Biochemist: The target is bacterial ferrous iron transport protein A: MKILSLNLVTSGIPHKIVEIKSGLEARKKLLAMGIHVGDAIIKLNHSRWSPVLIRNVTTRSSKIAIGQGLASKILVGDDQL

The starting antibody Fv, numbered sequentially along each chain, is: VH: QVQLVQSGAEVRKPGASVTVSCKTSGYTFLFYSIVWVRQAPGQGLEWMGVINPLMGKTYFAQKFKGRVTLTRDTSTSTVFMELSSLRSDDTAIYYCAREIDLSEDAGEDELKMFWGQGTLVTVSS VL: DIVMTQSPLSLPVTPGEAASISCRSSQSLVNKNGNSDLDWYLQKPGQSPQLLIYLASKRATGVPHRFSGSGSGTEFTLKISRVEAEDVGVYYCMQADESYTFGQGTKVEIK

The two are predicted to dock like this:
């Protein structure tokens, strides 16, 4: 299983969140956005300056915008769901 | 439909400042960064900088650091570009544009770059 | 800063003939994914610029197949296989690897 940060993964296919690397503040922010370790998410865009857009498949969320810095702290597995 | 509508033409004297607004509609403002490009009369395109509207983070071309400020107002879906210490060679048309989405599954509108109509700023003594 | 150099700067063409525009960067544009962060834009007379090619070789939505991009690293080419009257304007390459930098532009005209 290859592990990548969310800002680098391939868009359009599901990935599972395996780890959130950072302190308590980043984890609290992601929990408030409905994002949990173990959730399946789809990255929706590839851009140079824009926020990372995702949809949480597990929770059937609408589009969620995540800053590039915060996205780099979310590690996902390369396993197909 | 996606639109970027810029404020009207401005005339300034050297040493003054100018602010150009870029009001967006037809998409979710927080999802796309806005780039700023200018074009002097008869000249090529020049990138000035970009603002990510989610947290207001900005990046500037080295030439403009210290003179350009980019801000946004999320309640009006509007970006503002301020250029200070104006010189005559700042006379140009200033454009805002929405950043494209480069993903392979991006829709037609994501791969299309939407531009404002341009704002002429004239700096003369 | 990355310097982008285009050639030629002026390109008179006959309709139906091929056209080729070169773009060279002062440093490699290969990104972390192995793609080259090089875009091509067309600015038609009196219009805002429009994206033609991104990541060196990929056509933007709605761009005719007569436009093709090639190259990697530091040297890139835009080709128009059969120039049409609507293709007149100024073509810019732009690096998007570190900030953005446009080339000088290539003015394509029908002669």
């Amino acid at each position: 299983m290859k592990i990548l940060s969310l800002n680098l993964v391939t868009s359009g296919i599901p990935h599972k969140i395996v780890e959130i690397k950072s302190g308590l503040e980043a984890r609290k922010k992601l929990l408030a956005m409905g994002i949990h370790v173990g959730d399946a998410i789809i990255k929706l865009n590839h851009s140079r300056w824009s926020p990372v857009l995702i949809r949480n498949v597990t929770t059937r969320s609408s589009k969620i915008a995540i800053g590039q810095g915060l996205a780099s702290k979310i590690l996902v597995g390369d396993d197909q769901l | 439909q996606v639109q970027l509508v810029q404020s009207g033409a401005e005339v300034r004297k050297p040493g003054a400042s100018v602010t150009v607004s870029c009001k967006t509609s037809g998409y979710t403002f927080l999802f796309y960064s806005i780039v700023w490009v200018r074009q002097a009369p008869g000249q090529g395109l020049e990138w000035m900088g970009v603002i990510n509207p989610l947290m207001g983070k900005t990046y500037f071309a080295q030439k403009f650091k210290g003179r350009v400020t980019l801000t946004r107002d999320t309640s009006t879906s509007t970006v503002f570009m301020e250029l200070s210490s104006l010189r005559s060679d700042d006379t140009a048309i200033y454009y805002c544009a929405r950043e494209i989405d480069l993903s392979e599954d991006a829709g037609e509108d994501e791969l299309k770059m939407f531009w404002g109509q341009g704002t002429l700023v004239t700096v003369s003594s | 800063d990355i310097v982008m150099t285009q050639s030629p700067l002026s390109l008179p063409v006959t309709p139906g003939e091929a056209a080729s525009i070169s773009c060279r960067s002062s440093q490699s544009l290969v990104n972390k994914n192995g793609n080259s962060d090089l875009d091509w834009y067309l600015q038609k007379p009196g219009q805002s610029p429009q994206l033609l090619i991104y990541l060196a070789s990929k056509r933007a939505t709605g761009v005719p197949h007569r436009f093709s991009g090639s190259g990697s690293g530091t040297e890139f080419t835009l080709k128009i296989s059969r120039v049409e009257a609507e293709d007149v304007g100024v073509y810019y390459c732009m690096q998007a690897d570190e900030s953005y930098t446009f080339g000088q532009g290539t003015k394509v005209e029908i002669k």

Structural biologist: None of these binders has been made or assayed, so every structure and binding effect is a computed prediction.

Biochemist: Will heavy-chain F31I/E104G let the binder engage the target more strongly?

Structural biologist: No, far less strongly, by prediction. In the parent, Phe31 of CDR-H1 rests against the target's Leu53, Lys63 and Ala65, while Glu104 of CDR-H3 only grazes the target's Ser11. The new design has no reliable docking position. Branched isoleucine might fit poorly, or glycine might loosen the loop, but the two effects can't be separated.

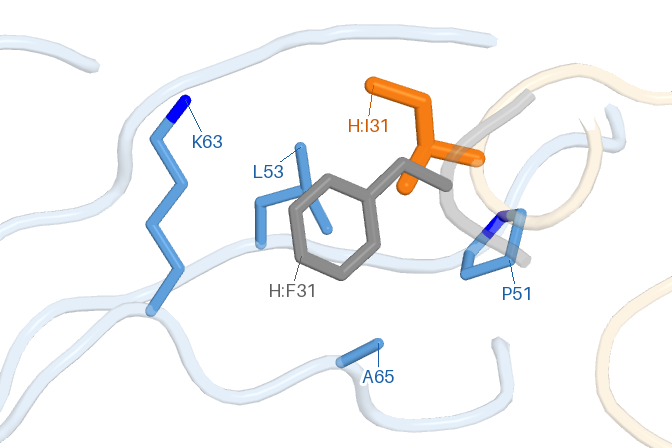
Heavy-chain F31I, with the old side chain gray, the new one orange, and the target's Pro51, Leu53, Lys63 and Ala65 blue. These views use one predicted model apiece and draw its polar contacts as dashes; the text counts only contacts that most of the models share.

Biochemist: Is heavy-chain F31D an upgrade?

Structural biologist: No, a large predicted downgrade, again without a trustworthy placement. Aspartate puts a short, charged group where the ring covered the target's Leu53 and Ala65. That patch probably needs a hydrophobic partner, even with the target's Lys63 nearby.

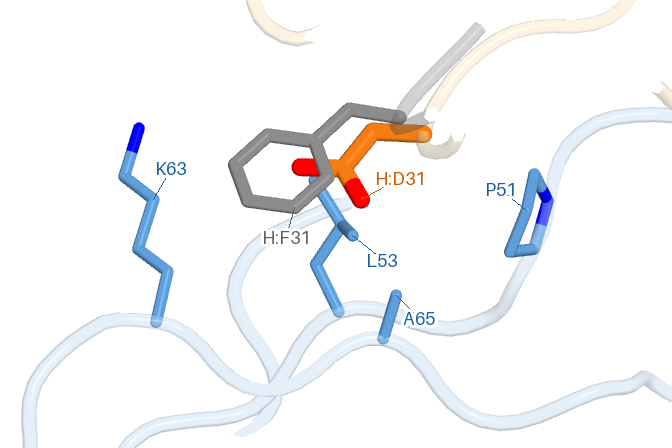
Heavy-chain F31D, overlaid on the parent's pose, beside the target's Leu53, Lys63 and Ala65.

Biochemist: If we make heavy-chain E99Q/E104G, do we lose affinity?

Structural biologist: Yes, predicted affinity falls steeply, and the complex becomes uncertain. Glu99 in CDR-H3 hydrogen-bonds to the backbone of the target's Arg48, Trp49 and Ser50, and to the Ser50 side chain. A carboxylate suits a run of backbone NH groups, and glutamine replaces one accepting oxygen with a donor. That could explain the loss, though E104G may contribute.

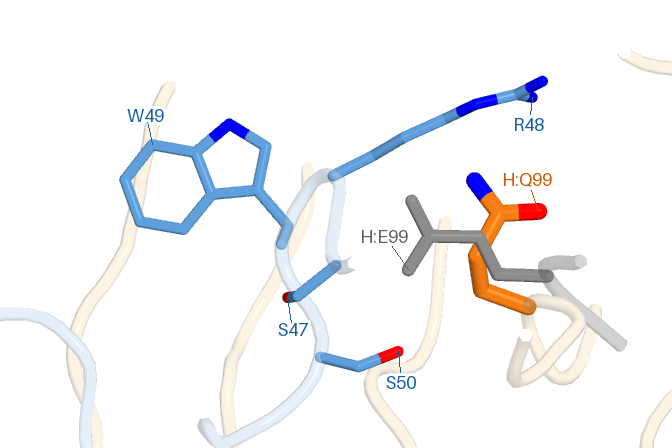
Heavy-chain E99Q and the target's Ser47, Arg48, Trp49 and Ser50.

Biochemist: What consequence does heavy-chain D105N have for binding?

Structural biologist: Predicted binding becomes stronger, and this design becomes the parent. Asp105 in CDR-H3 only brushes the target's Ser11 and Gly12, and asparagine makes no lasting contact. Heavy-chain Leu102 also stops packing against the target's Arg48. The contacts don't explain the gain, though shedding an unpaired charge from an acidic loop might help.

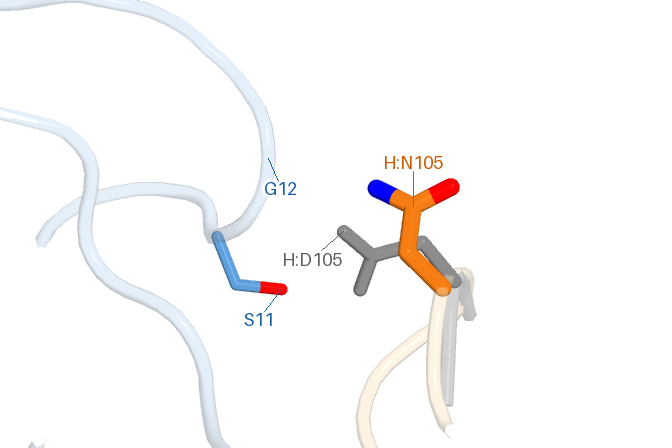
Heavy-chain D105N near the target's Ser11 and Gly12.

Biochemist: Will heavy-chain V50H give a tighter hold on the target?

Structural biologist: No, a weaker one is predicted, so valine stays. Both residues at this CDR-H2 position lie against the target's Trp49, and heavy-chain Leu102 regains its contact with the target's Arg48. I infer that a compact, nonpolar side chain suits the indole better than a larger, polar ring.

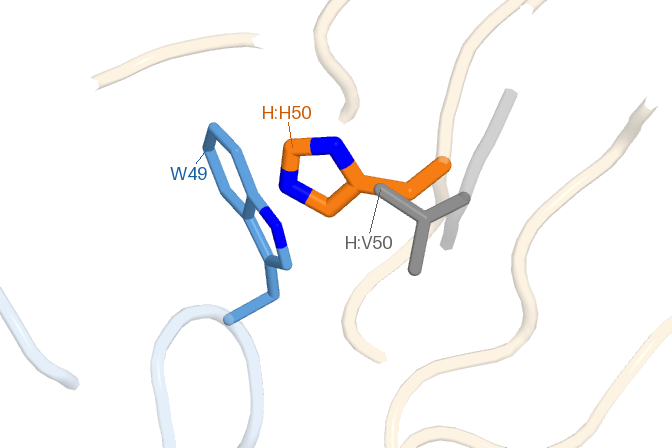
Heavy-chain V50H beside the target's Trp49.

Biochemist: Is heavy-chain E104Y an upgrade?

Structural biologist: No, it's modelled as a downgrade, and we keep glutamate. Either side chain only skims the target's Ser11, so the aromatic ring finds no real surface to cover. The contacts leave the loss itself unexplained.

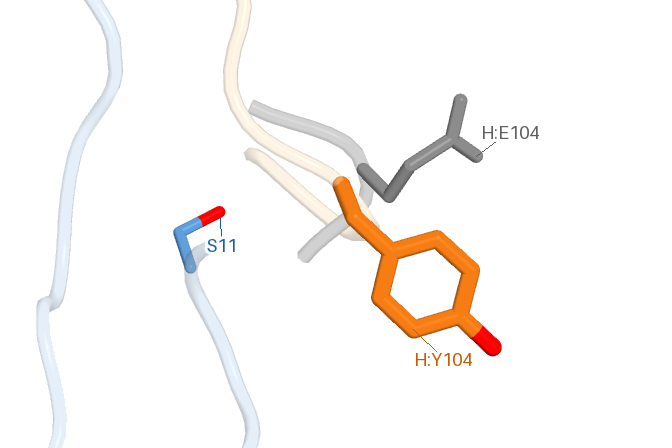
Heavy-chain E104Y near the target's Ser11.

Biochemist: Does heavy-chain S33A/L102Y cost us affinity?

Structural biologist: No, we gain predicted affinity, and both swaps enter the parent. In CDR-H1, Ala33 gives up serine's hydrogen bonds to the backbone of the target's Trp49 and Ser50, but still packs against both and bonds to Ser50 through its own backbone. Tyr102, like leucine, lies against the target's His46 and shares a backbone hydrogen bond with it. Heavy-chain Glu99 adds contact with the target's Ser47. Neither swap can take the credit alone, but the serine hydroxyl looks dispensable.

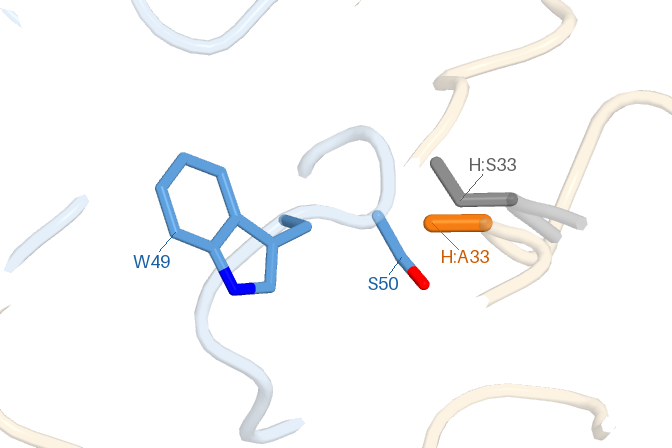
Heavy-chain S33A beside the target's Trp49 and Ser50.

Biochemist: What does heavy-chain K112I do to binding?

Structural biologist: Predicted binding is essentially unchanged, and the parent keeps lysine. Neither residue at this CDR-H3 position makes steady contact with the target, which probably explains why trading a charge for a hydrophobic group matters so little.

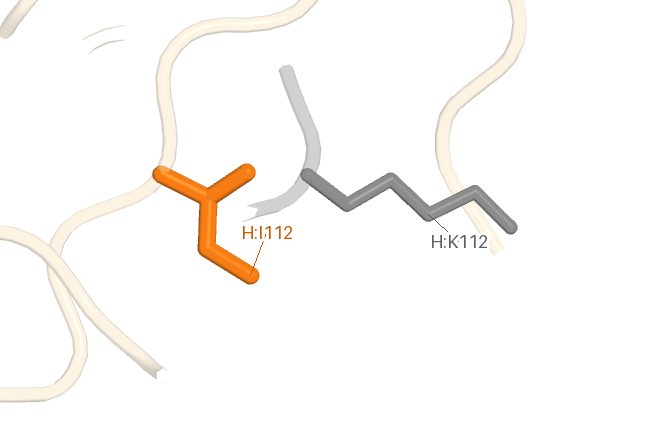
Heavy-chain K112I, with the parent overlaid on the new pose and no target residue close enough to draw.

Biochemist: Will heavy-chain N52W let the binder engage more strongly?

Structural biologist: No, much less strongly in the prediction, with no dependable binding arrangement. Asn52 in CDR-H2 hydrogen-bonds to the backbone of the target's Trp49 and sits against its Pro51. So close to the target's loop, tryptophan probably lacks room.

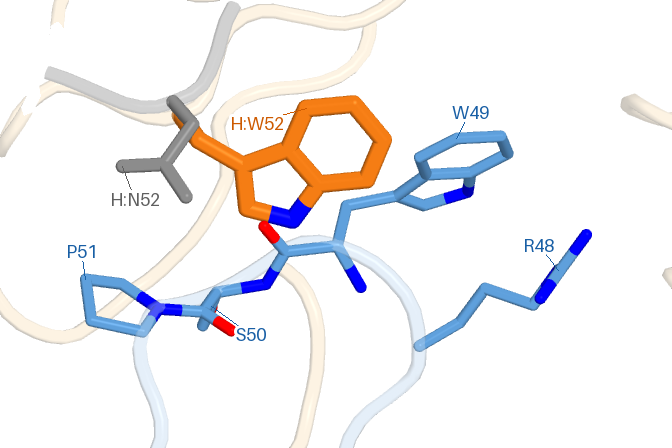
Heavy-chain N52W, overlaid on the parent's pose, with the target's Arg48, Trp49, Ser50 and Pro51.

Biochemist: Is light-chain E98G an upgrade?

Structural biologist: No, more of a predicted sidegrade, so it isn't kept. Glu98 in CDR-L3 has only glancing contact with the target's Arg48, and glycine has equally little with its Trp49. Despite the opposite charges, there seems to be no salt bridge to lose.

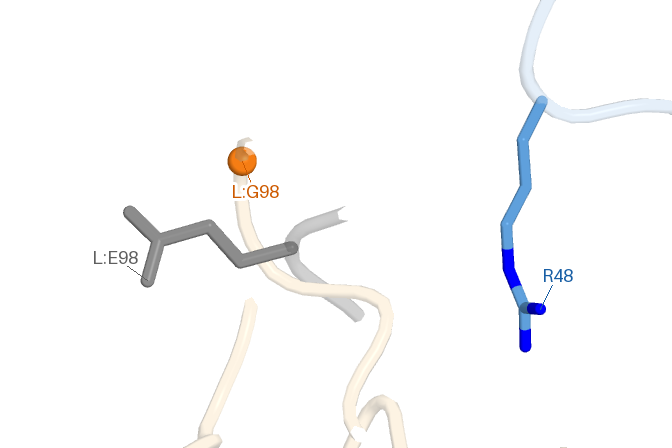
Light-chain E98G near the target's Arg48.

Biochemist: If we make heavy-chain N52S/M55E, do we lose affinity?

Structural biologist: No, we're predicted to gain it, and this becomes the parent. Ser52 loses asparagine's hydrogen bond and only grazes the target's Trp49 and Pro51. Further along CDR-H2, Met55 had no steady partner, whereas Glu55 forms a salt bridge with Lys29 on a target helix. The charge pair is a plausible reason for the gain, but neither swap appears alone.

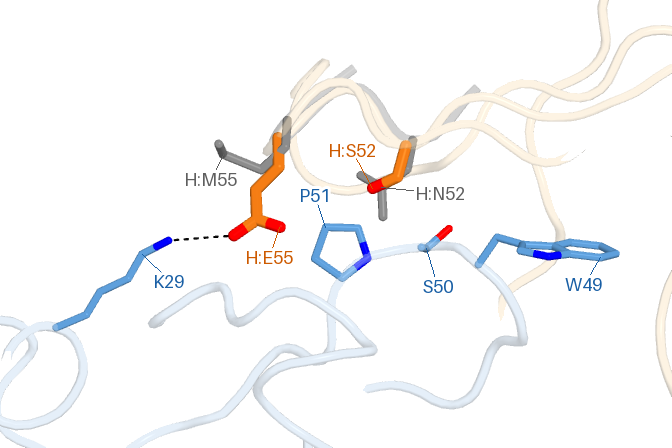
Heavy-chain N52S/M55E with the target's Lys29, Trp49, Ser50 and Pro51.

Biochemist: What consequence does heavy-chain Y102S have?

Structural biologist: Computed binding becomes weaker, so tyrosine stays. Serine keeps the backbone-to-backbone hydrogen bond with the target's His46 and even adds another bond to that backbone. However, the heavy-chain framework residue Trp47 loses contact with the target's Trp49. A larger side chain may help seat CDR-H3 in a way the extra bond can't replace.

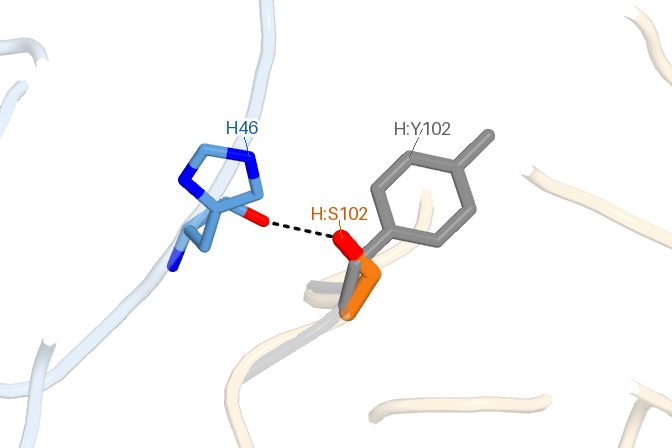
Heavy-chain Y102S beside the target's His46.

Biochemist: Will heavy-chain A33H/S103Q strengthen the binder's hold?

Structural biologist: No, the predicted hold is far weaker, and the binder can't be placed with confidence. In the parent, Ala33 fits against the target's Trp49 and Ser50, and Ser103 in CDR-H3 against its Asn45 and His46. Both swaps add bulk where the surfaces already meet, so crowding at either is possible.

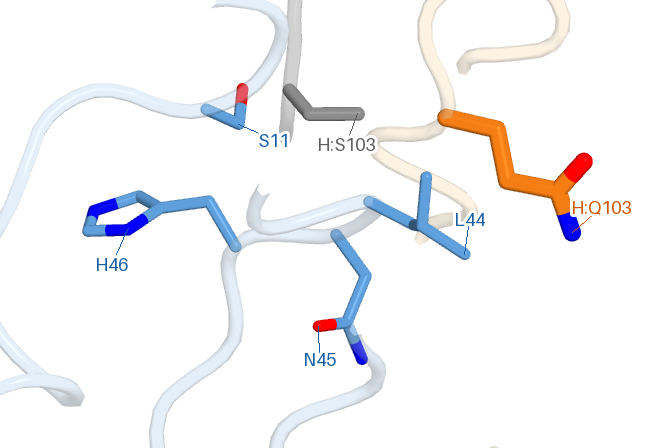
Heavy-chain S103Q, overlaid on the parent's pose, with the target's Ser11, Leu44, Asn45 and His46.

Biochemist: Is heavy-chain L54D/S103L an upgrade?

Structural biologist: No, a predicted downgrade, and both swaps are dropped. Leu54 in CDR-H2 covers the target's Pro51, Ala65 and Ile66, while aspartate reaches only Pro51. Leu103 keeps serine's contacts and adds the target's Ser11. Elsewhere in the heavy chain, Ser52 gains a hydrogen bond to the target's Trp49 backbone and Tyr102 packs against the target's His46, but Trp47 loses its contact with Trp49. I suspect the lost hydrophobic cover outweighs the additions, though the swaps aren't separated.

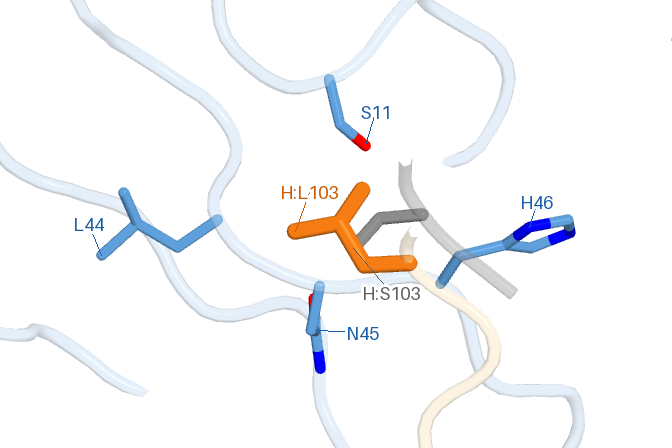
Heavy-chain S103L with the target's Ser11, Leu44, Asn45 and His46.

Biochemist: Do we lose affinity with heavy-chain S52R?

Structural biologist: Yes, predicted affinity falls, and serine stays. Where serine makes only faint contact, arginine hydrogen-bonds to the target's Trp49 backbone and lies along its Ser50, Pro51 and Gln68. Heavy-chain Tyr102 also gains packing with the target's His46. Those additions don't account for a loss. Taken with the tryptophan result, this suggests that bulk at position 52 carries a cost.

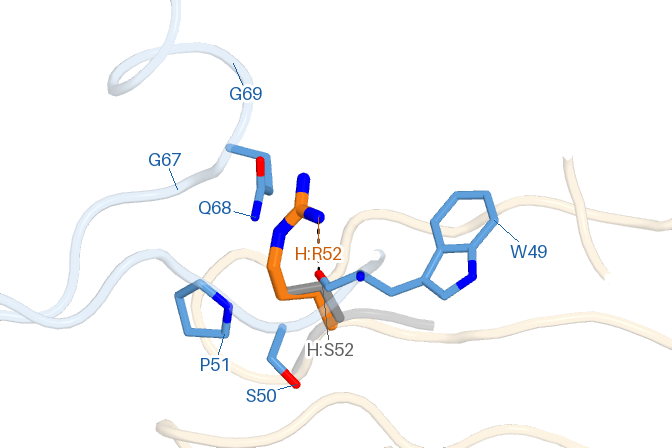
Heavy-chain S52R with the target's Trp49, Ser50, Pro51 and Gln68.

Biochemist: What consequence does heavy-chain F31L have for binding?

Structural biologist: Little or none is predicted, so the parent keeps phenylalanine. Leucine holds on to the target's Leu53 but loses its Lys63 and Ala65, while heavy-chain Tyr102 gains packing with the target's His46. Hydrophobic contact with Leu53 may be what counts most. Isoleucine is hydrophobic too, so its design may have suffered from its different branching or from the accompanying E104G.

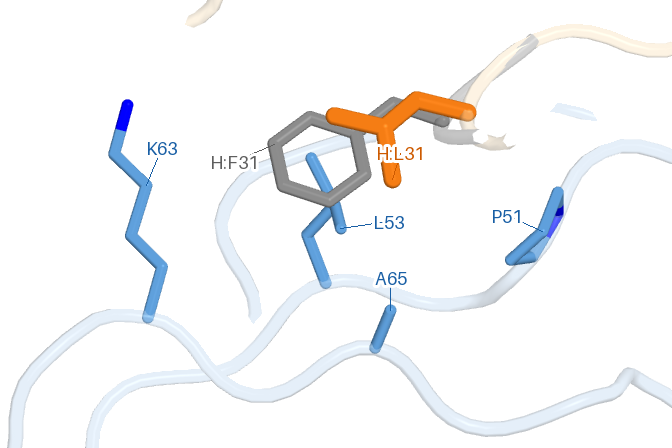
Heavy-chain F31L beside the target's Leu53, Lys63 and Ala65.

Biochemist: Will heavy-chain Y59H/E99P let the binder engage the target more strongly?

Structural biologist: No, far less strongly, as modelled. His59 in CDR-H2 still lies against the target's Trp49, as tyrosine did. Pro99, though, loses all of glutamate's hydrogen bonds and packing along the target's Ser47 to Ser50, and heavy-chain Trp47 loses contact with the target's Trp49. Losing the carboxylate is the likeliest cause, consistent with the glutamine design, although both include a second swap.

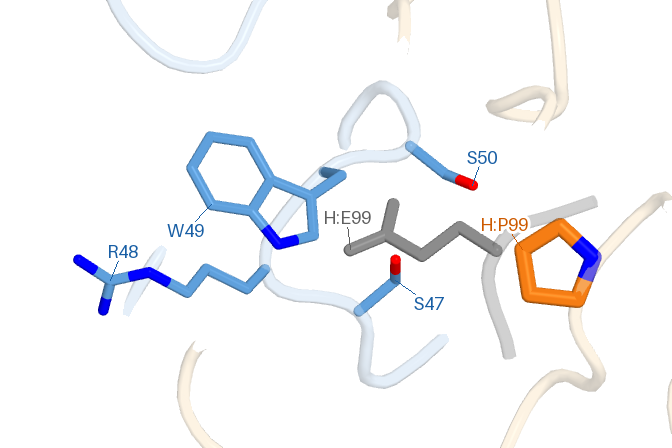
Heavy-chain E99P and the target's Ser47, Arg48, Trp49 and Ser50.

Biochemist: Is heavy-chain A33L an upgrade?

Structural biologist: No, a severe predicted downgrade, with no credible docked position. Ala33 sits close enough to the target's Trp49 and Ser50 for its own backbone to bond to Ser50. Leucine probably overfills that space, which also fits the result of the design containing histidine here.

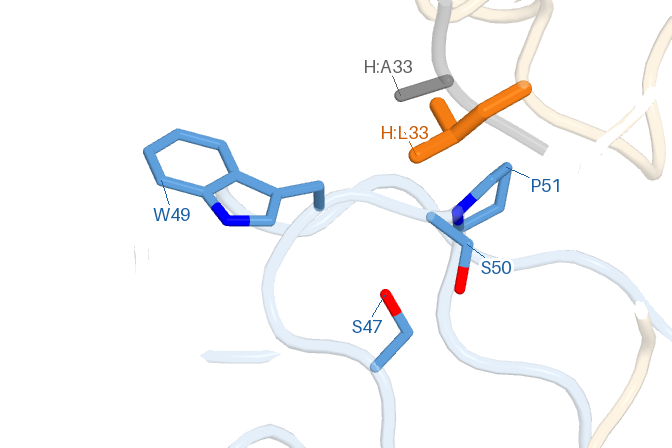
Heavy-chain A33L with the target's Ser47, Trp49, Ser50 and Pro51.

Biochemist: Which design comes out best overall?

Structural biologist: The one carrying heavy-chain S33A/N52S/M55E/L102Y/D105N. Its predicted binding is far better than the starting design's, though confidence in the modelled interface is only moderate.

Its sequence is: VH: QVQLVQSGAEVRKPGASVTVSCKTSGYTFLFYAIVWVRQAPGQGLEWMGVISPLEGKTYFAQKFKGRVTLTRDTSTSTVFMELSSLRSDDTAIYYCAREIDYSENAGEDELKMFWGQGTLVTVSS VL: DIVMTQSPLSLPVTPGEAASISCRSSQSLVNKNGNSDLDWYLQKPGQSPQLLIYLASKRATGVPHRFSGSGSGTEFTLKISRVEAEDVGVYYCMQADESYTFGQGTKVEIK

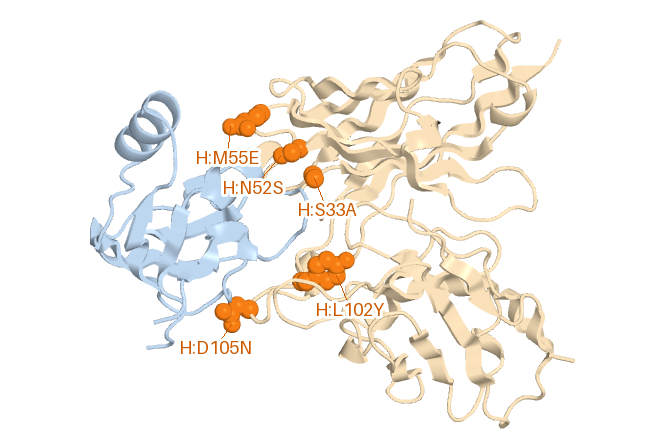
The final complex, with the target pale blue, the binder pale orange, and side chains that differ from the start as orange spheres.

Biochemist: So what does this target want from a binder?

Structural biologist: The predictions favor a close fit around the target's loop from Asn45 to Pro51. The target's Trp49 is surrounded by heavy-chain Ala33, Trp47, Val50 and Tyr59 and light-chain Tyr100, all small nonpolar or aromatic residues. Heavy-chain Glu99 supplies a carboxylate for the loop's backbone, while heavy-chain Asp101, Tyr102 and Ser103 meet the target's Asn45 and His46.

On the heavy chain, they favor small side chains at 33 and 52, phenylalanine or leucine at 31 for the target's Leu53, and leucine at 54 for its Pro51, Ala65 and Ile66. Tyrosine beats serine at 102, asparagine beats aspartate at 105, and glutamate at 55, opposite the target's Lys29, belongs to the best design.

They argue against bulk at heavy-chain 33 and 52, histidine at 50, tyrosine at 104, aspartate on the hydrophobic patches and, most likely, replacing Glu99. Extra contacts alone are no guarantee of better predicted binding.